Researcher: The target is an NTP transferase domain-containing protein from a Bacilli bacterium, with this sequence: MVYAIIMASGKSHRMGTNKLLLPLRGRLLITYTFEVVKNSNFTKRLLISDDEIILNLGKEWGLEVLYNPKSHLGQSESIKLGIKHASDALGYAFVPSDQPLLDVETVNGLIDLFKTHPDKLIVPRYKDNWGSPTIFAKRFFPELMALEGDIGGRPILQKHQEDIVFYEVKNPMLLKDIDTTEDYEYMKNYLKLMK

The starting design is a 78-residue minibinder: MITVTAIFRDPDGDEAVYRYPLPKRRIPASVVDDAGDIRIVREVDPDDDAGRGTATVRFTAPDGTLLAEAELRFTIDD

Predicted starting complex, target first:
């Protein structure tokens, strides 16, 4: 019913996947995403990348991998490849590759909410801050296929705010991504306290 | 085929070791790049006298502080 799409470019092209190979508590950053996706209630689990290290890691975690040589042309190329490969989905979940604290409970909550609103957009939120993963119903696939450049699904969310059903989260760390040195050091320290 | 042994370390002593196969033509190239404010330097030396190659990856903060590093060893399978 709902297919997971993880987009993880291997080239250090702007938001390249090299940061996804940062170690975090004895594991590579990307493997936290692989674990939550593997253990959540997705029908199919797709990893799209042009990085051989990332693709091999995904295979080891039981994901279906798609090599995208056009990853350097922007995020939209990976989105379109995913939709073409698995066009029978009722919904696509775009799962971020850099949110190491995302958990199965949150993801399954998003999936369950989609099941009761199968024509909607599902977006997790902490207070007024929108997060990821997001689930796009099939009726939005033509708009996803029309994206160009390094653009993801956010413009579609902004255009169709009346079609959004929010999933409220209580812990903003579930939605925390790692974009900067400060984010990485903060996350390392946070995870030490959870040991 | 080439067997890659990748050893990832941070300054706190945490270590991750991963082994995977890689076709010889897909050995990563050397690169200097950025992801946000993180500097990433990968230096690849795919050949040595024993037909083995290595790569190092260093992740550094803007002030030069080492955040993490990786050592990749390429073992050519006969």
């Amino acid at each position: 019913m709902v297919y997971a799409i993880i987009m993880a470019s291997g080239k250090s092209h702007r938001m390249g996947t090299n940061k996804l190979l940062l170690p975090l508590r004895g594991r590579l950053l990307i493997t936290y995403t692989f674990e939550v996706v593997k253990n959540s209630n997705f029908t199919k689990r797709l990893l799209i990348s042009d990085d051989e290290i990332i693709l091999n890691l995904g295979k080891e975690w039981g994901l279906e991998v798609l090599y995208n040589p056009k990853s350097h042309l922007g995020q939209s190329e990976s989105i379109k490849l995913g939709i073409k490969h698995a066009s029978d989905a009722l919904g696509y979940a775009f799962v971020p590759s850099d949110q190491p604290l995302l958990d199965v409970e949150t993801v399954n909550g998003l999936i369950d909410l989609f099941k009761t609103h199968p024509d909607k957009l599902i977006v997790p939120r902490y207070k007024d801050n929108w997060g990821s993963p997001t689930i796009f119903a099939k009726r939005f696939f033509p708009e996803l296929m029309a994206l160009e450049g390094d653009i993801g699904g956010r413009p579609i969310l902004q255009k169709h705010q009346e079609d959004i059903v929010f999933y409220e989260v209580k812990n903003p760390m579930l939605l925390k991504d790692i974009d900067t040195t400060e984010d990485y050091e903060y996350m390392k320290n946070y995870l030490k306290l959870m040991k | 085929m080439i067997t890659v042994t990748a050893i990832f370390r941070d300054p706190d002593g945490d270590e991750a070791v991963y082994r995977y196969p890689l076709p010889k033509r897909r050995i990563p190239a050397s690169v200097v790049d950025d992801a946000g404010d993180i500097r990433i330097v990968r230096e690849v030396d795919p050949d040595d006298d024993a037909g083995r190659g290595t790569a190092t990856v260093r992740f550094t903060a803007p002030d030069g502080t080492l955040l993490a590093e990786a050592e990749l060893r390429f073992t050519i399978d006969d």

How does it sit on the target?

Modeller: All structures and binding effects here are predicted by computation, not measured. The binder lays its strands across target loops and helices. Binder F8 and F59 cover a patch formed by target L21, L22 and L28, while binder Y18 and Y20 meet the helix bearing I53, N56 and L57. Binder D37, I38 and L67 gather around target T181, and binder D10 and D12 form salt bridges with target K188, with D12 also reaching K192.

Researcher: What happens with L22R and V41E?

Modeller: The pair is strongly favored by the calculation and becomes the parent, the design that further changes build on. In strand 2, binder L22 only grazes target E52, whereas arginine lies against it and forms a salt bridge. Binder position 41, in strand 4, has no lasting target contact either way. Charge pairing is a plausible explanation, though neither change is tested alone.

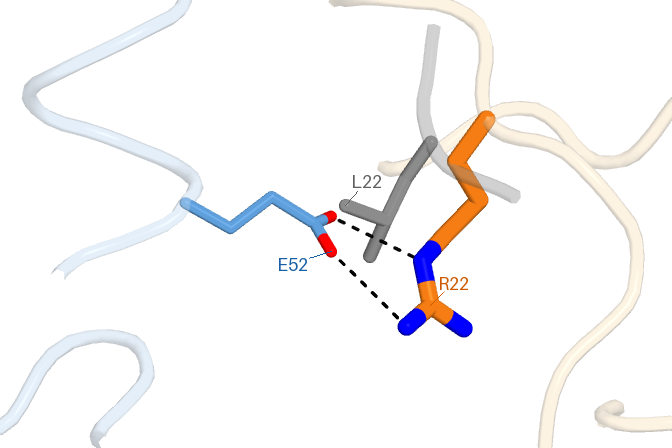
L22R beside target E52, with the old side chain gray, the new one orange and the target residue blue. The close-ups each come from a single predicted structure, whose polar contacts are dashed; the text counts only contacts that most of the models share.

Researcher: And R52T?

Modeller: It is predicted to stabilize the complex and is carried forward. Neither residue at this binder loop position holds a contact with the target. Binder R22 gains a contact with target M15, but the contacts offer no direct explanation.

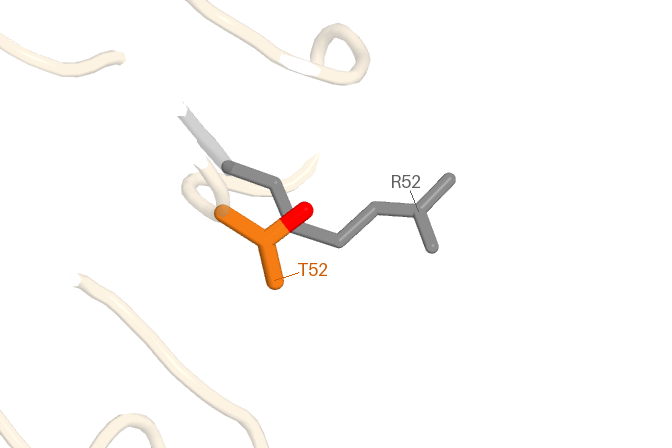
R52T, with no target residue near enough to draw.

Researcher: What does P23S do?

Modeller: The calculation strongly disfavors it, so the parent stays. The loop proline has no steady target contact, while serine hydrogen-bonds to target E52. However, the binder shifts, and its D10 and D12 lose their salt bridges to target K188. Proline restricts the backbone, so it may hold a loop shape that suits the wider interface.

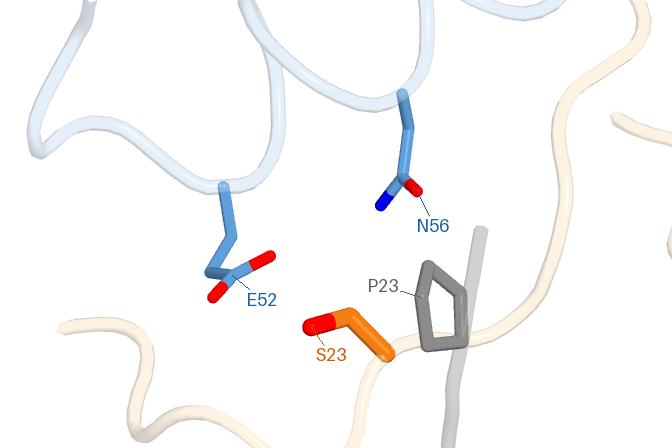
P23S near target E52 and N56, with the old binder laid onto the new pose.

Researcher: How about R42K?

Modeller: This is predicted to destabilize the complex greatly and is dropped. From strand 4, binder R42 hydrogen-bonds to the backbone of target M15 and rests against T17. With lysine, no reliable binding arrangement emerges. Both are positive, which suggests that arginine's reach and broad hydrogen-bonding group matter beyond its charge.

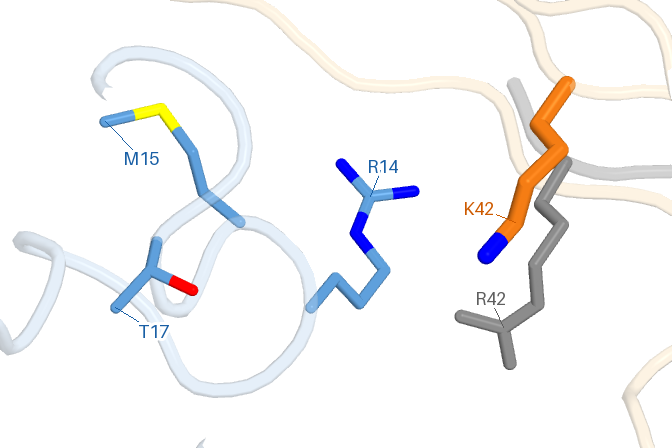
R42K with target R14, M15 and T17.

Researcher: What comes of Y18F with D33A?

Modeller: Together they are favored, giving a new parent. In strand 2, binder Y18 hydrogen-bonds to the backbone of target N56 and L57. Phenylalanine gives up those bonds, still touches N56, L57 and E60, and adds I53. In strand 3, D33A removes a salt bridge to target K11 and most contact with H13. A nonpolar ring may suit the I53 and L57 surface better, but the trial cannot apportion credit.

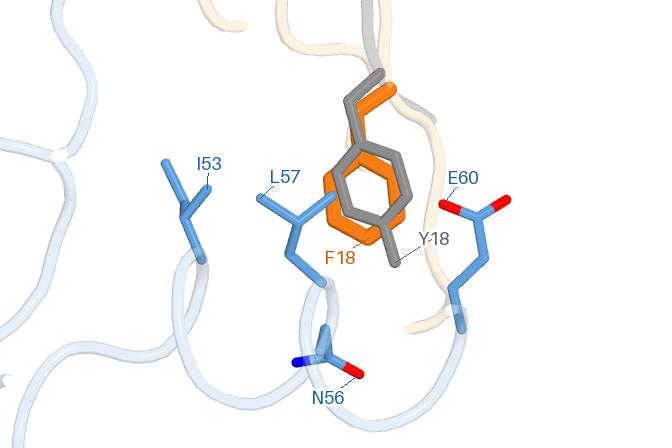
Y18F with target I53, N56, L57 and E60.

Researcher: And I40L with L67A?

Modeller: The pair is heavily disfavored and is not kept. In the parent, I40 in strand 4 meets target T17 and N18, and L67 in strand 6 lies against target T181, Y184 and E185. The variant cannot be placed with confidence. Alanine removes nonpolar bulk and leucine moves a branch point, so either could spoil the fit.

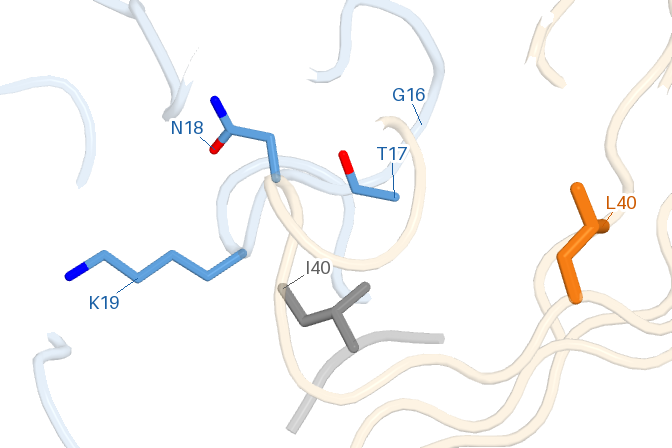
I40L near target T17 and N18, with the variant laid onto the parent's pose.

Researcher: What about Y20N with L67E?

Modeller: A large destabilization is predicted, so the parent stands. Binder Y20, in strand 2, hydrogen-bonds to target E52 and covers I53 and N56. The variant has no dependable pose. Asparagine probably cannot span that surface, and glutamate at binder position 67 would bring negative charge near target E185. Either or both may be responsible.

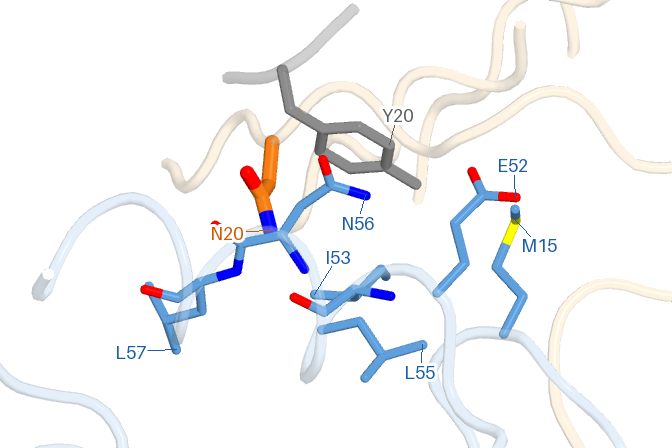
Y20N near target E52, I53 and N56, with the variant laid onto the parent's pose.

Researcher: How do R9K and R25L fare?

Modeller: They are strongly disfavored and are set aside. Binder R9, in strand 1, only brushes target P23, while binder R25 forms a salt bridge from its loop to target E52. Leucine cannot supply that charge, which may contribute, but the variant's placement is too uncertain to read new contacts.

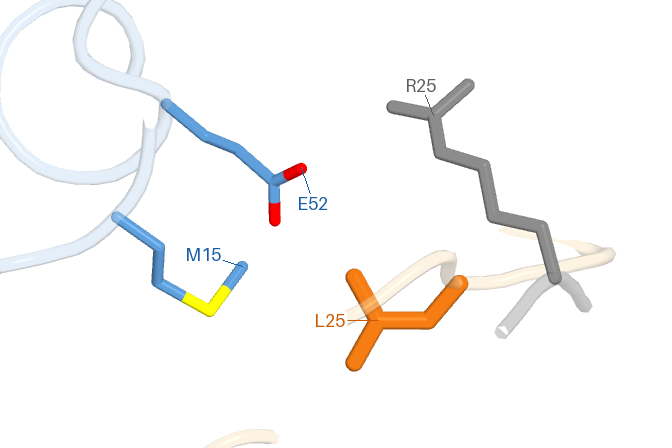
R25L near target M15 and E52, with the variant laid onto the parent's pose.

Researcher: What follows from D12K and D37N?

Modeller: They are predicted to destabilize the complex substantially, and neither is retained. Both sit in binder loops. D12 pairs with target K188 and K192, whereas lysine finds no steady partner. N37 preserves the hydrogen bonds to target T181 and adds one to E182, yet the binder shifts and loses contacts at target H13, M15 and T17. Reversing a charge beside the target lysines is a likely cause, though it is not isolated.

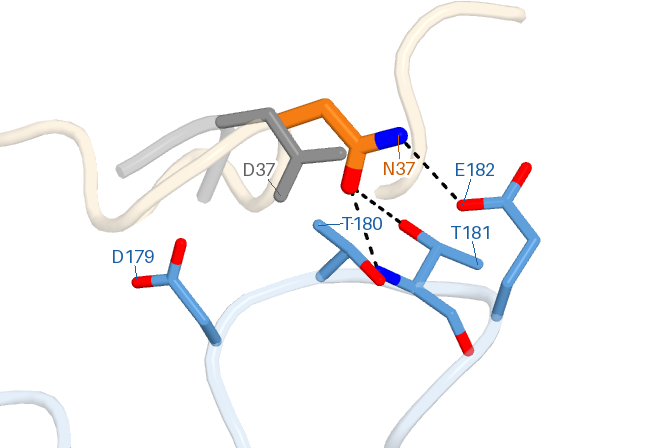
D37N with target D179, T180, T181 and E182.

Researcher: And F18W?

Modeller: The calculation disfavors it by a wide margin, so phenylalanine stays. Tryptophan still touches target N56, L57 and E60 but loses I53, and binder R22 no longer lies snugly against target E52. The larger ring may be unable to settle on this helix without disturbing its neighbours.

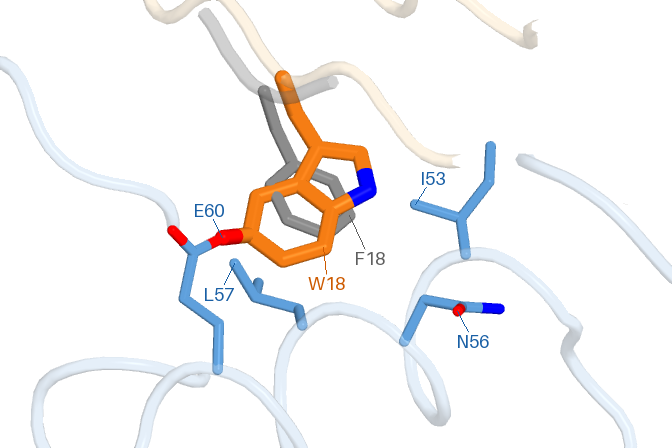
F18W with target I53, N56, L57 and E60.

Researcher: What happens with R9Y and D37I?

Modeller: This pair is strongly disfavored and is discarded. Binder D37 hydrogen-bonds to both the backbone and side chain of target T181, and an isoleucine side chain can do neither. Tyrosine also adds bulk where binder R9 skims target P23. With no trustworthy pose for the variant, both remain possible causes.

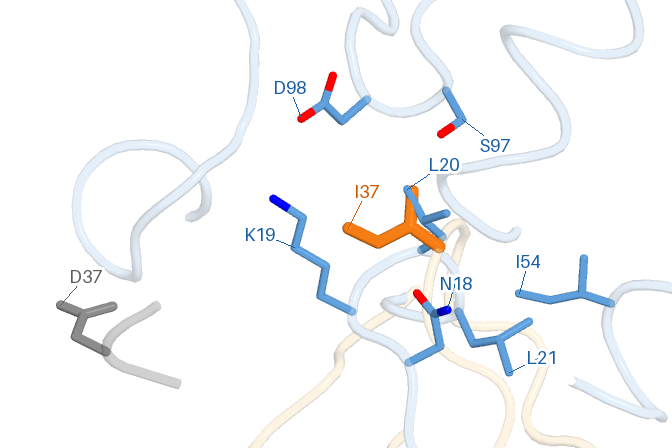
D37I with target residues including N18, K19, L20 and L21, with the variant laid onto the parent's pose.

Researcher: How about F74L?

Modeller: It is predicted to destabilize the complex, and the parent is kept. Binder F74, in strand 6, rests on target M15, a contact that leucine does not maintain. The salt bridge from binder R25 to target E52 also goes, although binder D14 gains a hydrogen bond to the target's G26 backbone. The ring probably supplies the reach needed to meet the methionine.

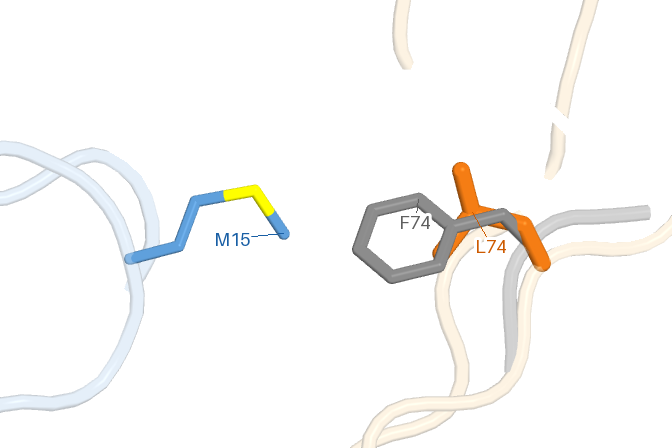
F74L beside target M15.

Researcher: What does P62L do?

Modeller: It is sharply disfavored, so proline remains. Binder P62 touches target T181 from a loop, and leucine loses that contact. The binder moves, and its Y20 hydrogen bond and R25 salt bridge to target E52 disappear. Proline may set a turn that positions more distant residues.

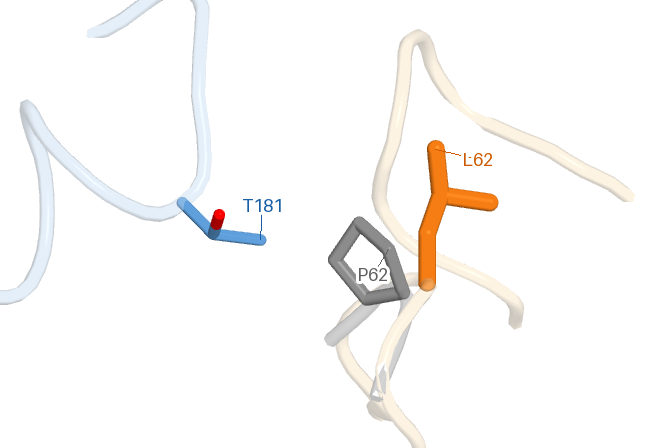
P62L beside target T181.

Researcher: And R25F?

Modeller: The prediction is a much less stable complex, and the change is dropped. Phenylalanine loses the salt bridge to target E52 and holds no contact in its place. Binder R42 also loses its hydrogen bonds to the backbone of target H13 and M15. This points to a need for positive charge at binder position 25, consistent with the trial containing R25L.

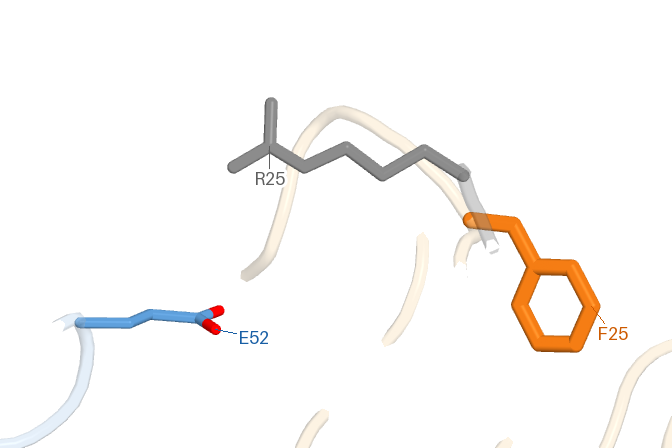
R25F beside target E52.

Researcher: What about Y20D with I40K?

Modeller: The calculation strongly disfavors them, leaving the parent in place. No convincing pose emerges. Aspartate would replace the ring that hydrogen-bonds to target E52 with a repelling charge, while lysine would put a flexible, charged chain where isoleucine fits against target T17 and N18. Their effects cannot be separated.

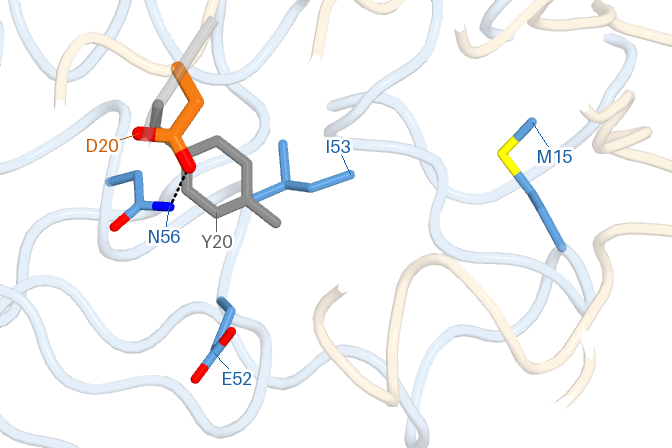
Y20D with target M15, E52, I53 and N56.

Researcher: And D10Q with V31D?

Modeller: They are predicted to destabilize the complex greatly and are not adopted. In strand 1, glutamine removes the charge that pairs binder D10 with target K188. In strand 3, aspartate puts a charge where nonpolar V31 touches target H13. Either could matter, but the variant's position is too uncertain to tell.

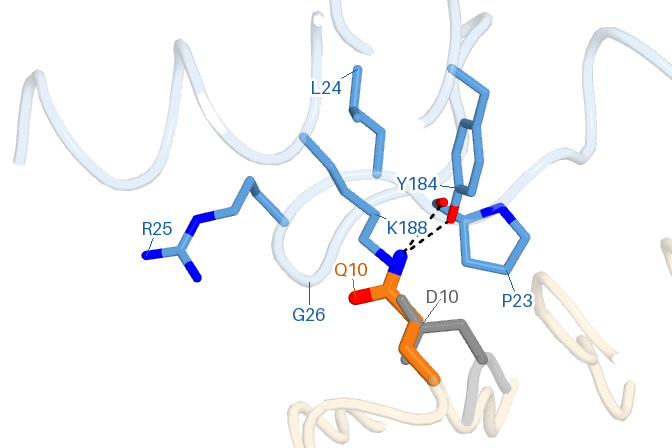
D10Q with target residues including P23, R25, Y184 and K188.

Researcher: Which design comes out best overall?

Modeller: The one carrying L22R, V41E, R52T, Y18F and D33A. It is strongly favored over the start, and its interface is predicted with confidence. Its sequence is: MITVTAIFRDPDGDEAVFRYPRPKRRIPASVVADAGDIRIEREVDPDDDAGTGTATVRFTAPDGTLLAEAELRFTIDD

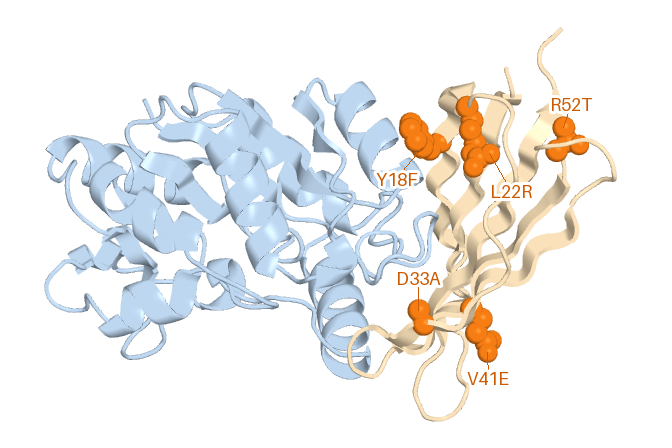
The whole final complex, with the target pale blue, the binder pale orange and side chains that differ from the start as orange spheres.

Researcher: What does this target want from a binder?

Modeller: The predictions favor surrounding target E52 with binder R22, R25 and a hydrogen-bonding Y20, with phenylalanine at binder position 18 against target I53 and L57. Along the target loop containing M15, they favor arginine at binder position 42 for backbone hydrogen bonds and an aromatic ring at 74. Single changes argue against tryptophan at 18, phenylalanine at 25, lysine at 42, leucine at 74, and replacing the loop prolines at 23 and 62.

Support for binder R22 and Y20 comes from paired changes and is less certain. The same holds for keeping acidic D10 and D12 opposite the target's K188 and K192, a hydrogen-bonding D37 beside target T181, and nonpolar V31, I40 and L67 on the binder. Overall, the predictions favor keeping those fitted side chains and avoiding like charges across the interface, and an added hydrogen bond is not enough when other contacts are lost.